How does a binder grip a surface where charged side chains sit among aromatic rings and greasy patches? Covering a charge costs it its water, so the binder must supply a polar partner while fitting nonpolar groups against the rest. That is the problem posed by this site, made mostly of loops, on a bacterial N-formylglutamate amidohydrolase. Our binder is a nanobody, numbered sequentially along its chain rather than by an antibody scheme. Every structure and every effect on binding here is a computed estimate, not a measurement.

Target sequence: MLLHIPHSRTLMPIQYKSLPDLHLARHTDWFTDDLFMIEGAEHFVFPYSRFYADMERLANDPLEAQGMGIFYTQTPWGVTYRDKILPEYEDVMKLHQKWHENLKHATEQQLKDNGYAVLVDCHSFSHHQVTQPESELPDINIGTNAVGTSSALVELITHGFESQGYSVAVDRPYQYAIAPIVDDAFETVMIEINKRCYLTEDFQRSGNYSDTKQAIQRVMKLLLAYEQDHRGYQYL

Starting nanobody: QVQLQESGGGLVQAGGSLRLSCAASGNLWGIELLGWYRQAPGKEREFVAGIDGVSTYYADSVKGRFTISRDNAKNTVYLQMNSLKPEDTAVYYCAAYSDGQSAIYWGQGTQVTVSS

Computed backbone of the complex, before any changes:
Amino acid sequence: MLLHIPHSRTLMPIQYKSLPDLHLARHTDWFTDDLFMIEGAEHFVFPYSRFYADMERLANDPLEAQGMGIFYTQTPWGVTYRDKILPEYEDVMKLHQKWHENLKHATEQQLKDNGYAVLVDCHSFSHHQVTQPESELPDINIGTNAVGTSSALVELITHGFESQGYSVAVDRPYQYAIAPIVDDAFETVMIEINKRCYLTEDFQRSGNYSDTKQAIQRVMKLLLAYEQDHRGYQYL
Amino acid sequence: QVQLQESGGGLVQAGGSLRLSCAASGNLWGIELLGWYRQAPGKEREFVAGIDGVSTYYADSVKGRFTISRDNAKNTVYLQMNSLKPEDTAVYYCAAYSDGQSAIYWGQGTQVTVSS
């Protein structure tokens, strides 16, 4: 099993003095590198902030022109904090290329070794990231691809969280999961945890953090078992 | 898809007021921010104001003069512009942004002209 955790860290190789701390904090998937990590999976944890380089973005992303593509120059809330300087831009683009090449190769290697692969795209969200009121938002958003996300996988994740008292929505607010282009089919799914479940309004671990982590870990164990049961079979 | 329709632009004297409207339609799920950008002649398009599910956001140049609001029943965003200055002269664009969908949607723009 592969975990893609692109937005959990805040490290900056370069300091951007005009970048508001609040915008950085709101646009970070705090602690997803602790919540989702499990023994028996291969982890792709990006070490830098998405405000340095965004691993979720792909080539020709429509947000690149708005300064929110692979190379961020503007916050989602309208602050320009960075100039596009060619040496830095080239470093970010090389880092992005290397990241996606490594994710692709790891997917291919698991398909080769096991005949089956599951990629989990791990994120968190809040009401500051959608126009809907908090009362309309789920605790868990499952993002699906039309090809590569089976109904059995969605049902496993849905039941795993609902049995623990979490509300679940599929493709709401967000659709899609990261999917490397490989010759063979594999399963991919996005899991988005609502920050209200584990985070305070000032971006600290809430009193519910331990319970939320335990809930995610139980589902991640179900996914490892699901993958083990499908080892050496064709995709579902 | 998201479709955006602006209205309410025009000519106004300095110190005057205008109200812009933006009607949003289509699938609004996953839209993080609805808001306004502006583009003055020979300049890049700049953020003016935005609204998400909780908060409002303003560029420093418009704070205290402009107010963004939303009518959820009509899926309409408003920009109330008070104490207008000649430097506020621009084409004003409604925008809808989604990080998780990697998308931005634009209206066609509405001209605001502030005479001295």

Each variant is compared with its parent, the best design up to that point.

## Position 33 in CDR1

Would you keep the p.Leu33Tyr variant or drop it?

Result: Drop it; predicted binding suffers. In the parent, the binder's Leu33 rests against the target's Trp77. With tyrosine there, the model cannot place the binder reliably. A long, rigid ring with a hydroxyl may fit less easily than leucine, though we have no dependable new contacts to check.

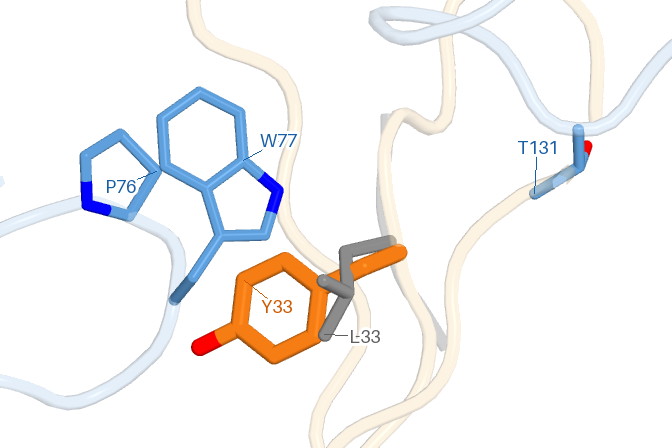
The p.Leu33Tyr mutation near target Pro76, Trp77 and Thr131, with the old side chain gray, the new one orange and target residues blue. Throughout, dashed lines are the polar contacts of just the one model drawn; some don't hold up in repeat predictions, and the text doesn't count them.

## Position 30 in CDR1

Does p.Gly30Phe make the binder less effective at binding the target?

Result: Yes, it is predicted to be less effective, and the parent stays. The binder's Gly30 only grazes target Gln132, Pro173 and Tyr174, and the variant has no trustworthy docked structure. What looks like room for a ring may be too tight, or the loop may need glycine's backbone freedom.

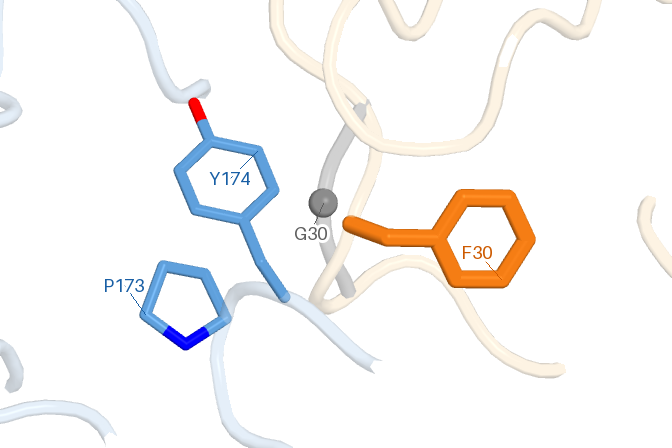
The p.Gly30Phe mutation beside target Pro173 and Tyr174.

## Positions 32 and 53

Does the p.Glu32Asp + p.Gly53Ala variant bind the target more tightly than the parent?

Result: Yes, far more tightly in the prediction, and it becomes the parent. In CDR1, the shorter Asp32 keeps glutamate's contact with target Gln129 and its hydrogen bond to Tyr174, and now also lies against that tyrosine. In CDR2, Ala53 keeps the backbone hydrogen bond to target Val130 and adds packing on Thr131, which binder Ile31 gives up. Both new residues are less flexible and may cost less to hold in place, but because they arrive together we cannot credit either alone.

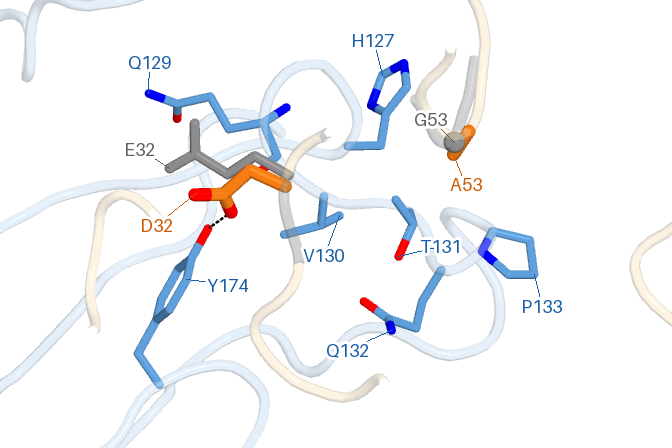
The p.Glu32Asp + p.Gly53Ala mutations among target Gln129, Val130, Thr131 and Tyr174.

## Position 101 in CDR3

True or false: p.Gln101Leu weakens binding to the target.

Result: False; computed binding is stronger, and the mutation is carried forward. The binder's Gln101 merely brushes target Pro173 and Gln175, whereas Leu101 settles against Tyr176. The likely benefit comes from trading an amide with no steady partner for a hydrocarbon that can cover an aromatic ring.

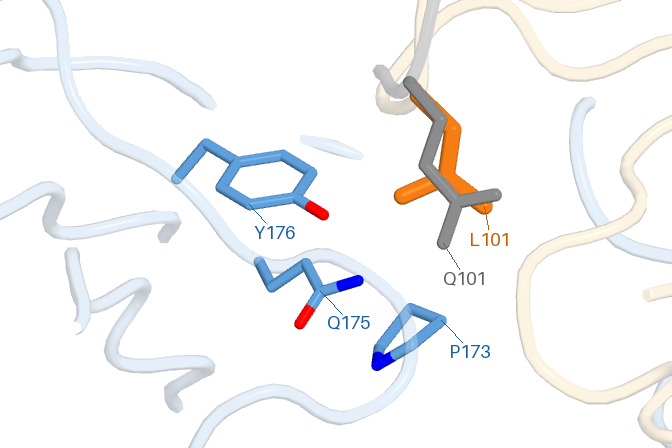
The p.Gln101Leu mutation near target Pro173, Gln175 and Tyr176.

## Position 99 in CDR3

Is there any binding penalty from p.Asp99Asn?

Result: Yes, a large predicted penalty, so we keep the parent. The binder's Asp99 forms salt bridges with target Arg50 and Arg57, touches His27, and hydrogen-bonds through its backbone to Arg57. It also sits near the like charge of target Glu56. Asparagine keeps the shape but removes the charge, and no reliable complex emerges. Attraction to the arginines apparently outweighs any repulsion from the glutamate.

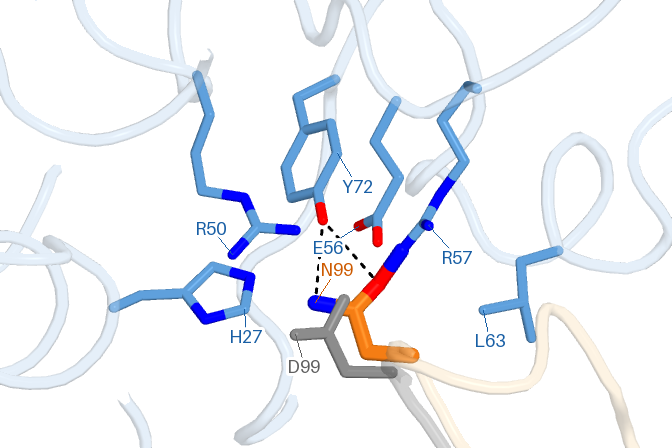
The p.Asp99Asn mutation among target His27, Arg50, Glu56 and Arg57.

## Position 103 in CDR3

Should we keep p.Ala103Ile or let it go?

Result: Let it go; modelled binding declines. The binder's Ala103 hardly reaches target Leu63, and isoleucine gets no better hold. Elsewhere, binder Ile31 and Arg70 gain packing on target Thr131, and binder Asp52 on His128. These contacts do not explain the decline, a reminder that more touching need not mean a better design.

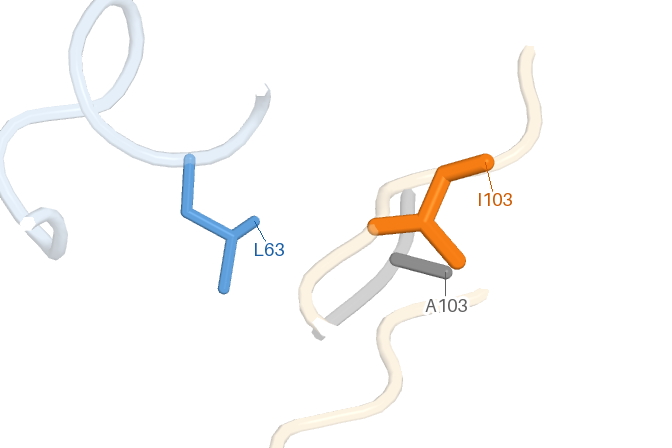
The p.Ala103Ile mutation beside target Leu63.

## Position 31 in CDR1

Does p.Ile31Gly leave the binder less effective?

Result: Yes, far less effective by prediction, so the parent stands. The binder's Ile31 hydrogen-bonds to target Thr131 through its backbone, which glycine could in principle do too. Yet the variant's placement becomes uncertain. The branched side chain may help shape CDR1, while glycine lets the loop wander.

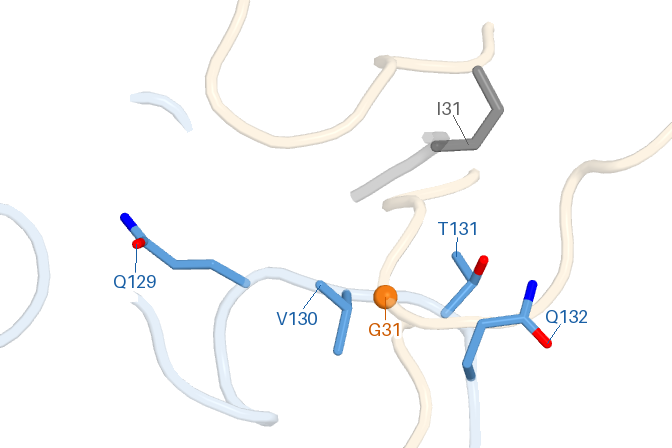
The p.Ile31Gly variant laid onto the parent's pose, near target Gln129, Val130, Thr131 and Gln132.

## Positions 99 and 101

Does p.Asp99Glu + p.Leu101Thr give tighter binding than the parent?

Result: No; binding is expected to be much weaker, and neither mutation stays. With no dependable structure, we can only reason from the parent. Glutamate retains the charge that pairs with target Arg50 and Arg57 but may overshoot them. Threonine offers less hydrocarbon than leucine to target Tyr176. Either change, or both, could be responsible.

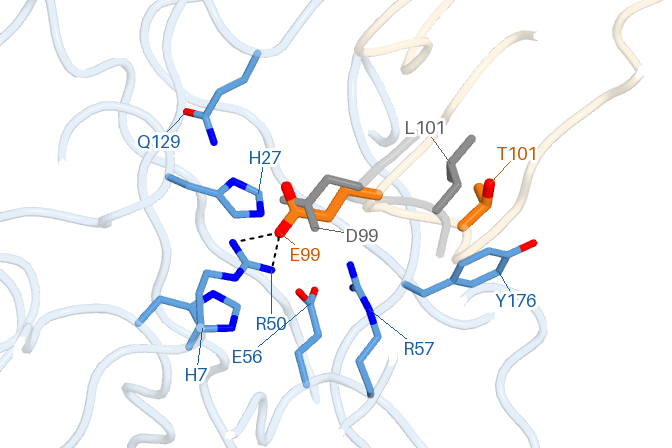
The p.Asp99Glu + p.Leu101Thr mutations with target Arg50, Glu56, Arg57 and Tyr176.

## Position 57 in CDR2

True or false: p.Tyr57Arg makes this a weaker binder.

Result: True; it is predicted to be much weaker and is set aside. The binder's Tyr57 hydrogen-bonds to target Arg26 and leans on Trp77. Arginine still reaches the tryptophan, and binder Leu101 gains contact with target Gln175, but the bond to Arg26 is gone. Putting a positive charge in place of that arginine's partner plausibly adds repulsion to the loss.

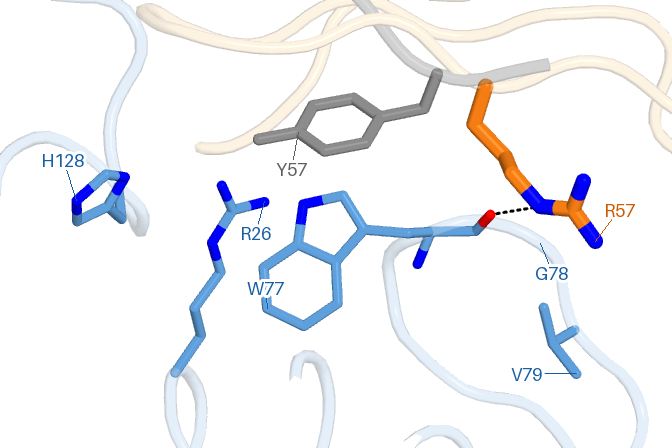
The p.Tyr57Arg mutation near target Arg26 and Trp77.

## Position 55 in CDR2

Does p.Ser55Gly carry a binding penalty?

Result: None; it brings a predicted bonus and gives us a new parent. The binder's Ser55 only skims target Arg26 and His128, and glycine makes no lasting contact. The main changes are in CDR1. Binder Leu28 gains packing and a backbone hydrogen bond with target Thr131, while binder Ile31 loses its hydrogen bonds there and packs against Val130. Binder Asp32 stops packing on target Gln129. Glycine may ease the CDR2 turn and let the binder reseat, so the benefit is probably indirect.

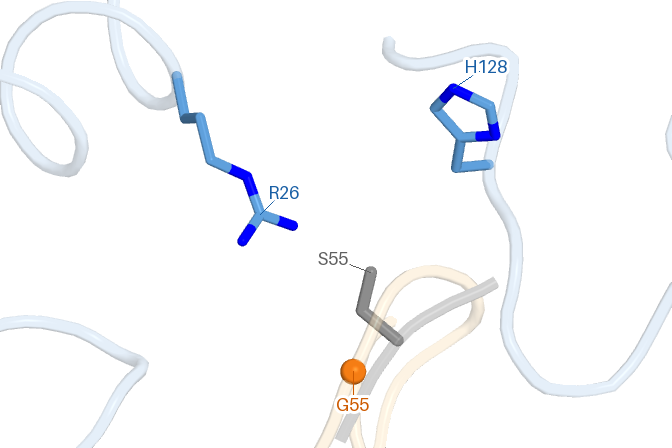
The p.Ser55Gly mutation near target Arg26 and His128.

## Position 102 in CDR3

Keep or drop p.Ser102Val?

Result: Drop it; computed binding suffers badly. The binder's Ser102 lies against target Arg57 and hydrogen-bonds to both it and Asp61. Valine has no hydroxyl, and the model finds no convincing way to dock the variant. A branched hydrocarbon presumably crowds these charged groups while giving them nothing to bond with.

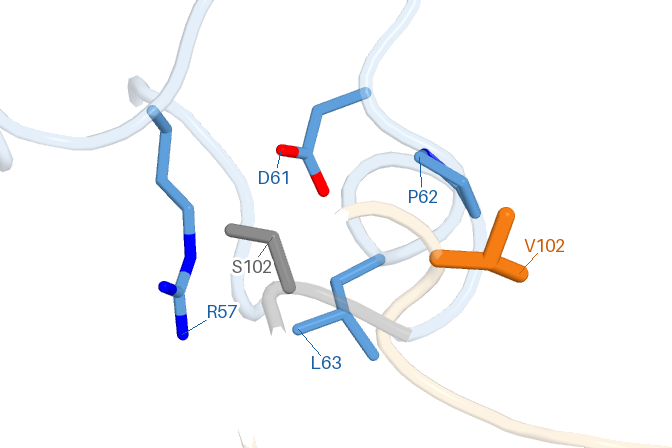
The p.Ser102Val variant laid onto the parent's pose, beside target Arg57 and Asp61.

## Positions 32 and 52

Is the binder less effective with p.Asp32Glu + p.Asp52Tyr?

Result: Yes, much less so in the model, and the parent remains. Binder Glu32 keeps the hydrogen bond to target Tyr174 and packs on Gln129 and Val130, but loses aspartate's hydrogen bond to Gln129. In CDR2, Asp52 has a salt bridge to target Arg26 and a hydrogen bond to Trp77. Tyrosine replaces these with packing on Trp77 and a bond to the Pro76 backbone. CDR1 also slips back, with Ile31 replacing Leu28 at target Thr131. The lost salt bridge is a reasonable suspect, but this pair cannot isolate it.

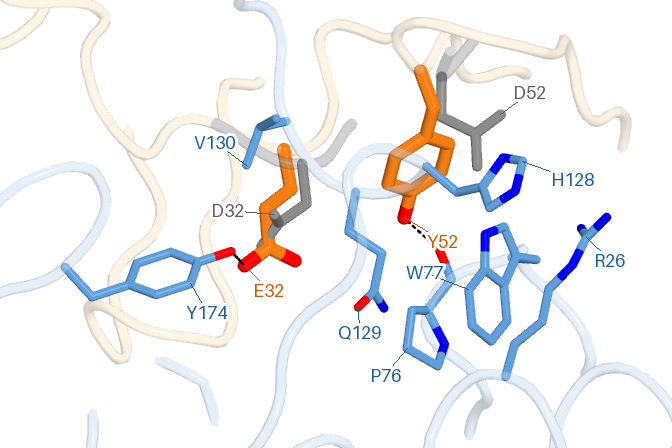
The p.Asp32Glu + p.Asp52Tyr mutations with target Arg26, Pro76, Trp77, Gln129 and Tyr174.

## Positions 33 and 100

Will p.Leu33Phe + p.Gly100Tyr bind more tightly than the parent?

Result: No; predicted binding is far weaker, so we discard both. The binder's Leu33 now only lightly touches target Pro76, Trp77 and Val130, while Gly100 in CDR3 grazes Tyr174 and Gln175. With rings at both positions, the complex cannot be modelled with assurance. Crowding or a distorted CDR3 could explain this, and we cannot apportion the loss.

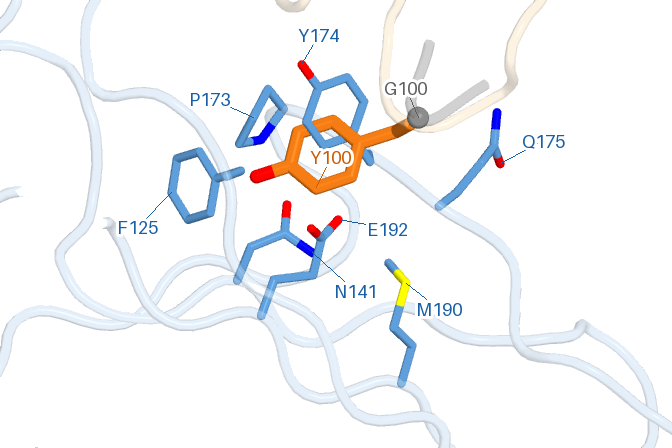
The p.Gly100Tyr mutation, with the variant laid onto the parent's pose, near target Pro173, Tyr174 and Gln175.

## Positions 33 and 54

True or false: p.Leu33Tyr + p.Val54Ile weakens binding.

Result: True; expected binding falls, and the parent is unchanged. This time binder Tyr33 does find a place, against target Pro76. In CDR2, Ile54 keeps valine's contact with target His128 and extends to Arg26, while binder Ile31 loses its packing on target Val130. The local gains do not account for the result. Tyrosine's earlier showing makes it a suspect, but isoleucine is never tested alone.

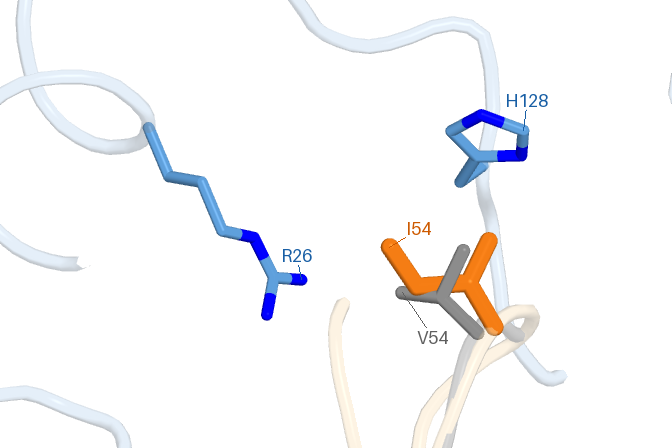
The p.Val54Ile mutation beside target Arg26 and His128.

## Position 99 again

Any binding penalty from p.Asp99Gln?

Result: Yes, the predicted penalty is large, and aspartate stays. Glutamine is neutral and longer, so it cannot reproduce binder Asp99's salt bridges to target Arg50 and Arg57, and the docking is again unreliable. Both amides fare poorly, pointing to a need for charge. The glutamate variant hints that length matters too, though it carries a second mutation.

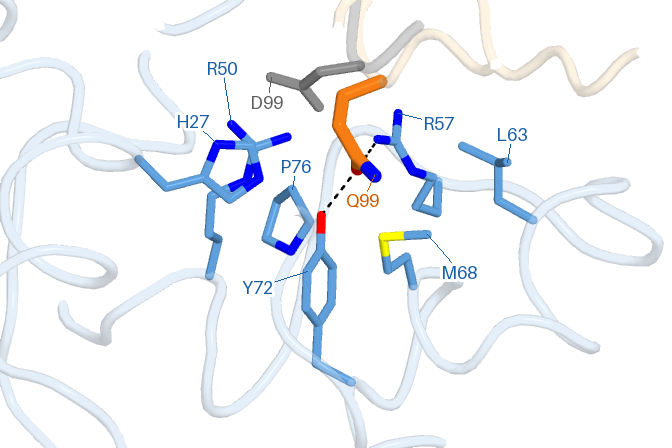
The p.Asp99Gln mutation among target His27, Arg50 and Arg57.

## What does this target want?

The best design carries p.Glu32Asp + p.Gly53Ala + p.Ser55Gly + p.Gln101Leu. It is predicted to bind far better than the starting nanobody, with a confidently modelled interface.

Final nanobody: QVQLQESGGGLVQAGGSLRLSCAASGNLWGIDLLGWYRQAPGKEREFVAGIDAVGTYYADSVKGRFTISRDNAKNTVYLQMNSLKPEDTAVYYCAAYSDGLSAIYWGQGTQVTVSS

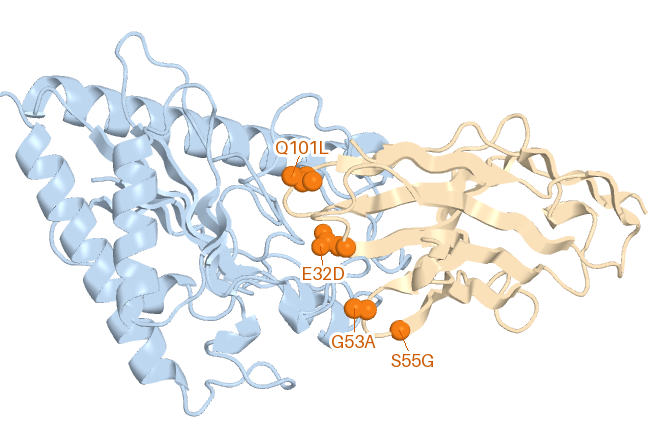
The whole final complex, with the target pale blue, the binder pale orange and side chains that differ from the start as orange spheres.

The predictions favor precise polar partners for the target's arginines. Binder Asp99 pairs with Arg50 and Arg57, the small hydroxyl of Ser102 bonds to Arg57 and Asp61, and Asp52 and Tyr57 attend to Arg26. Binder Asp32 adds hydrogen bonds to target Gln129 and Tyr174, though its advantage appears only in company with Ala53.

Around these, the predictions favor nonpolar packing. Binder Leu101 meets a target tyrosine, Tyr174 in the final model, and Ile31 covers target Val130 and Thr131. Other contacts are present but untested: binder Trp29 against target Arg172 and Pro173, Phe47 against Trp77, and Tyr97 and Ile104 against Leu63.

Finally, the predictions favor glycine at binder positions 30 and 55, but not at 31. They argue against neutralizing position 99, making 102 greasy, putting a positive charge at 57, or adding bulk at 30, 33 or 103 simply because there seems to be room.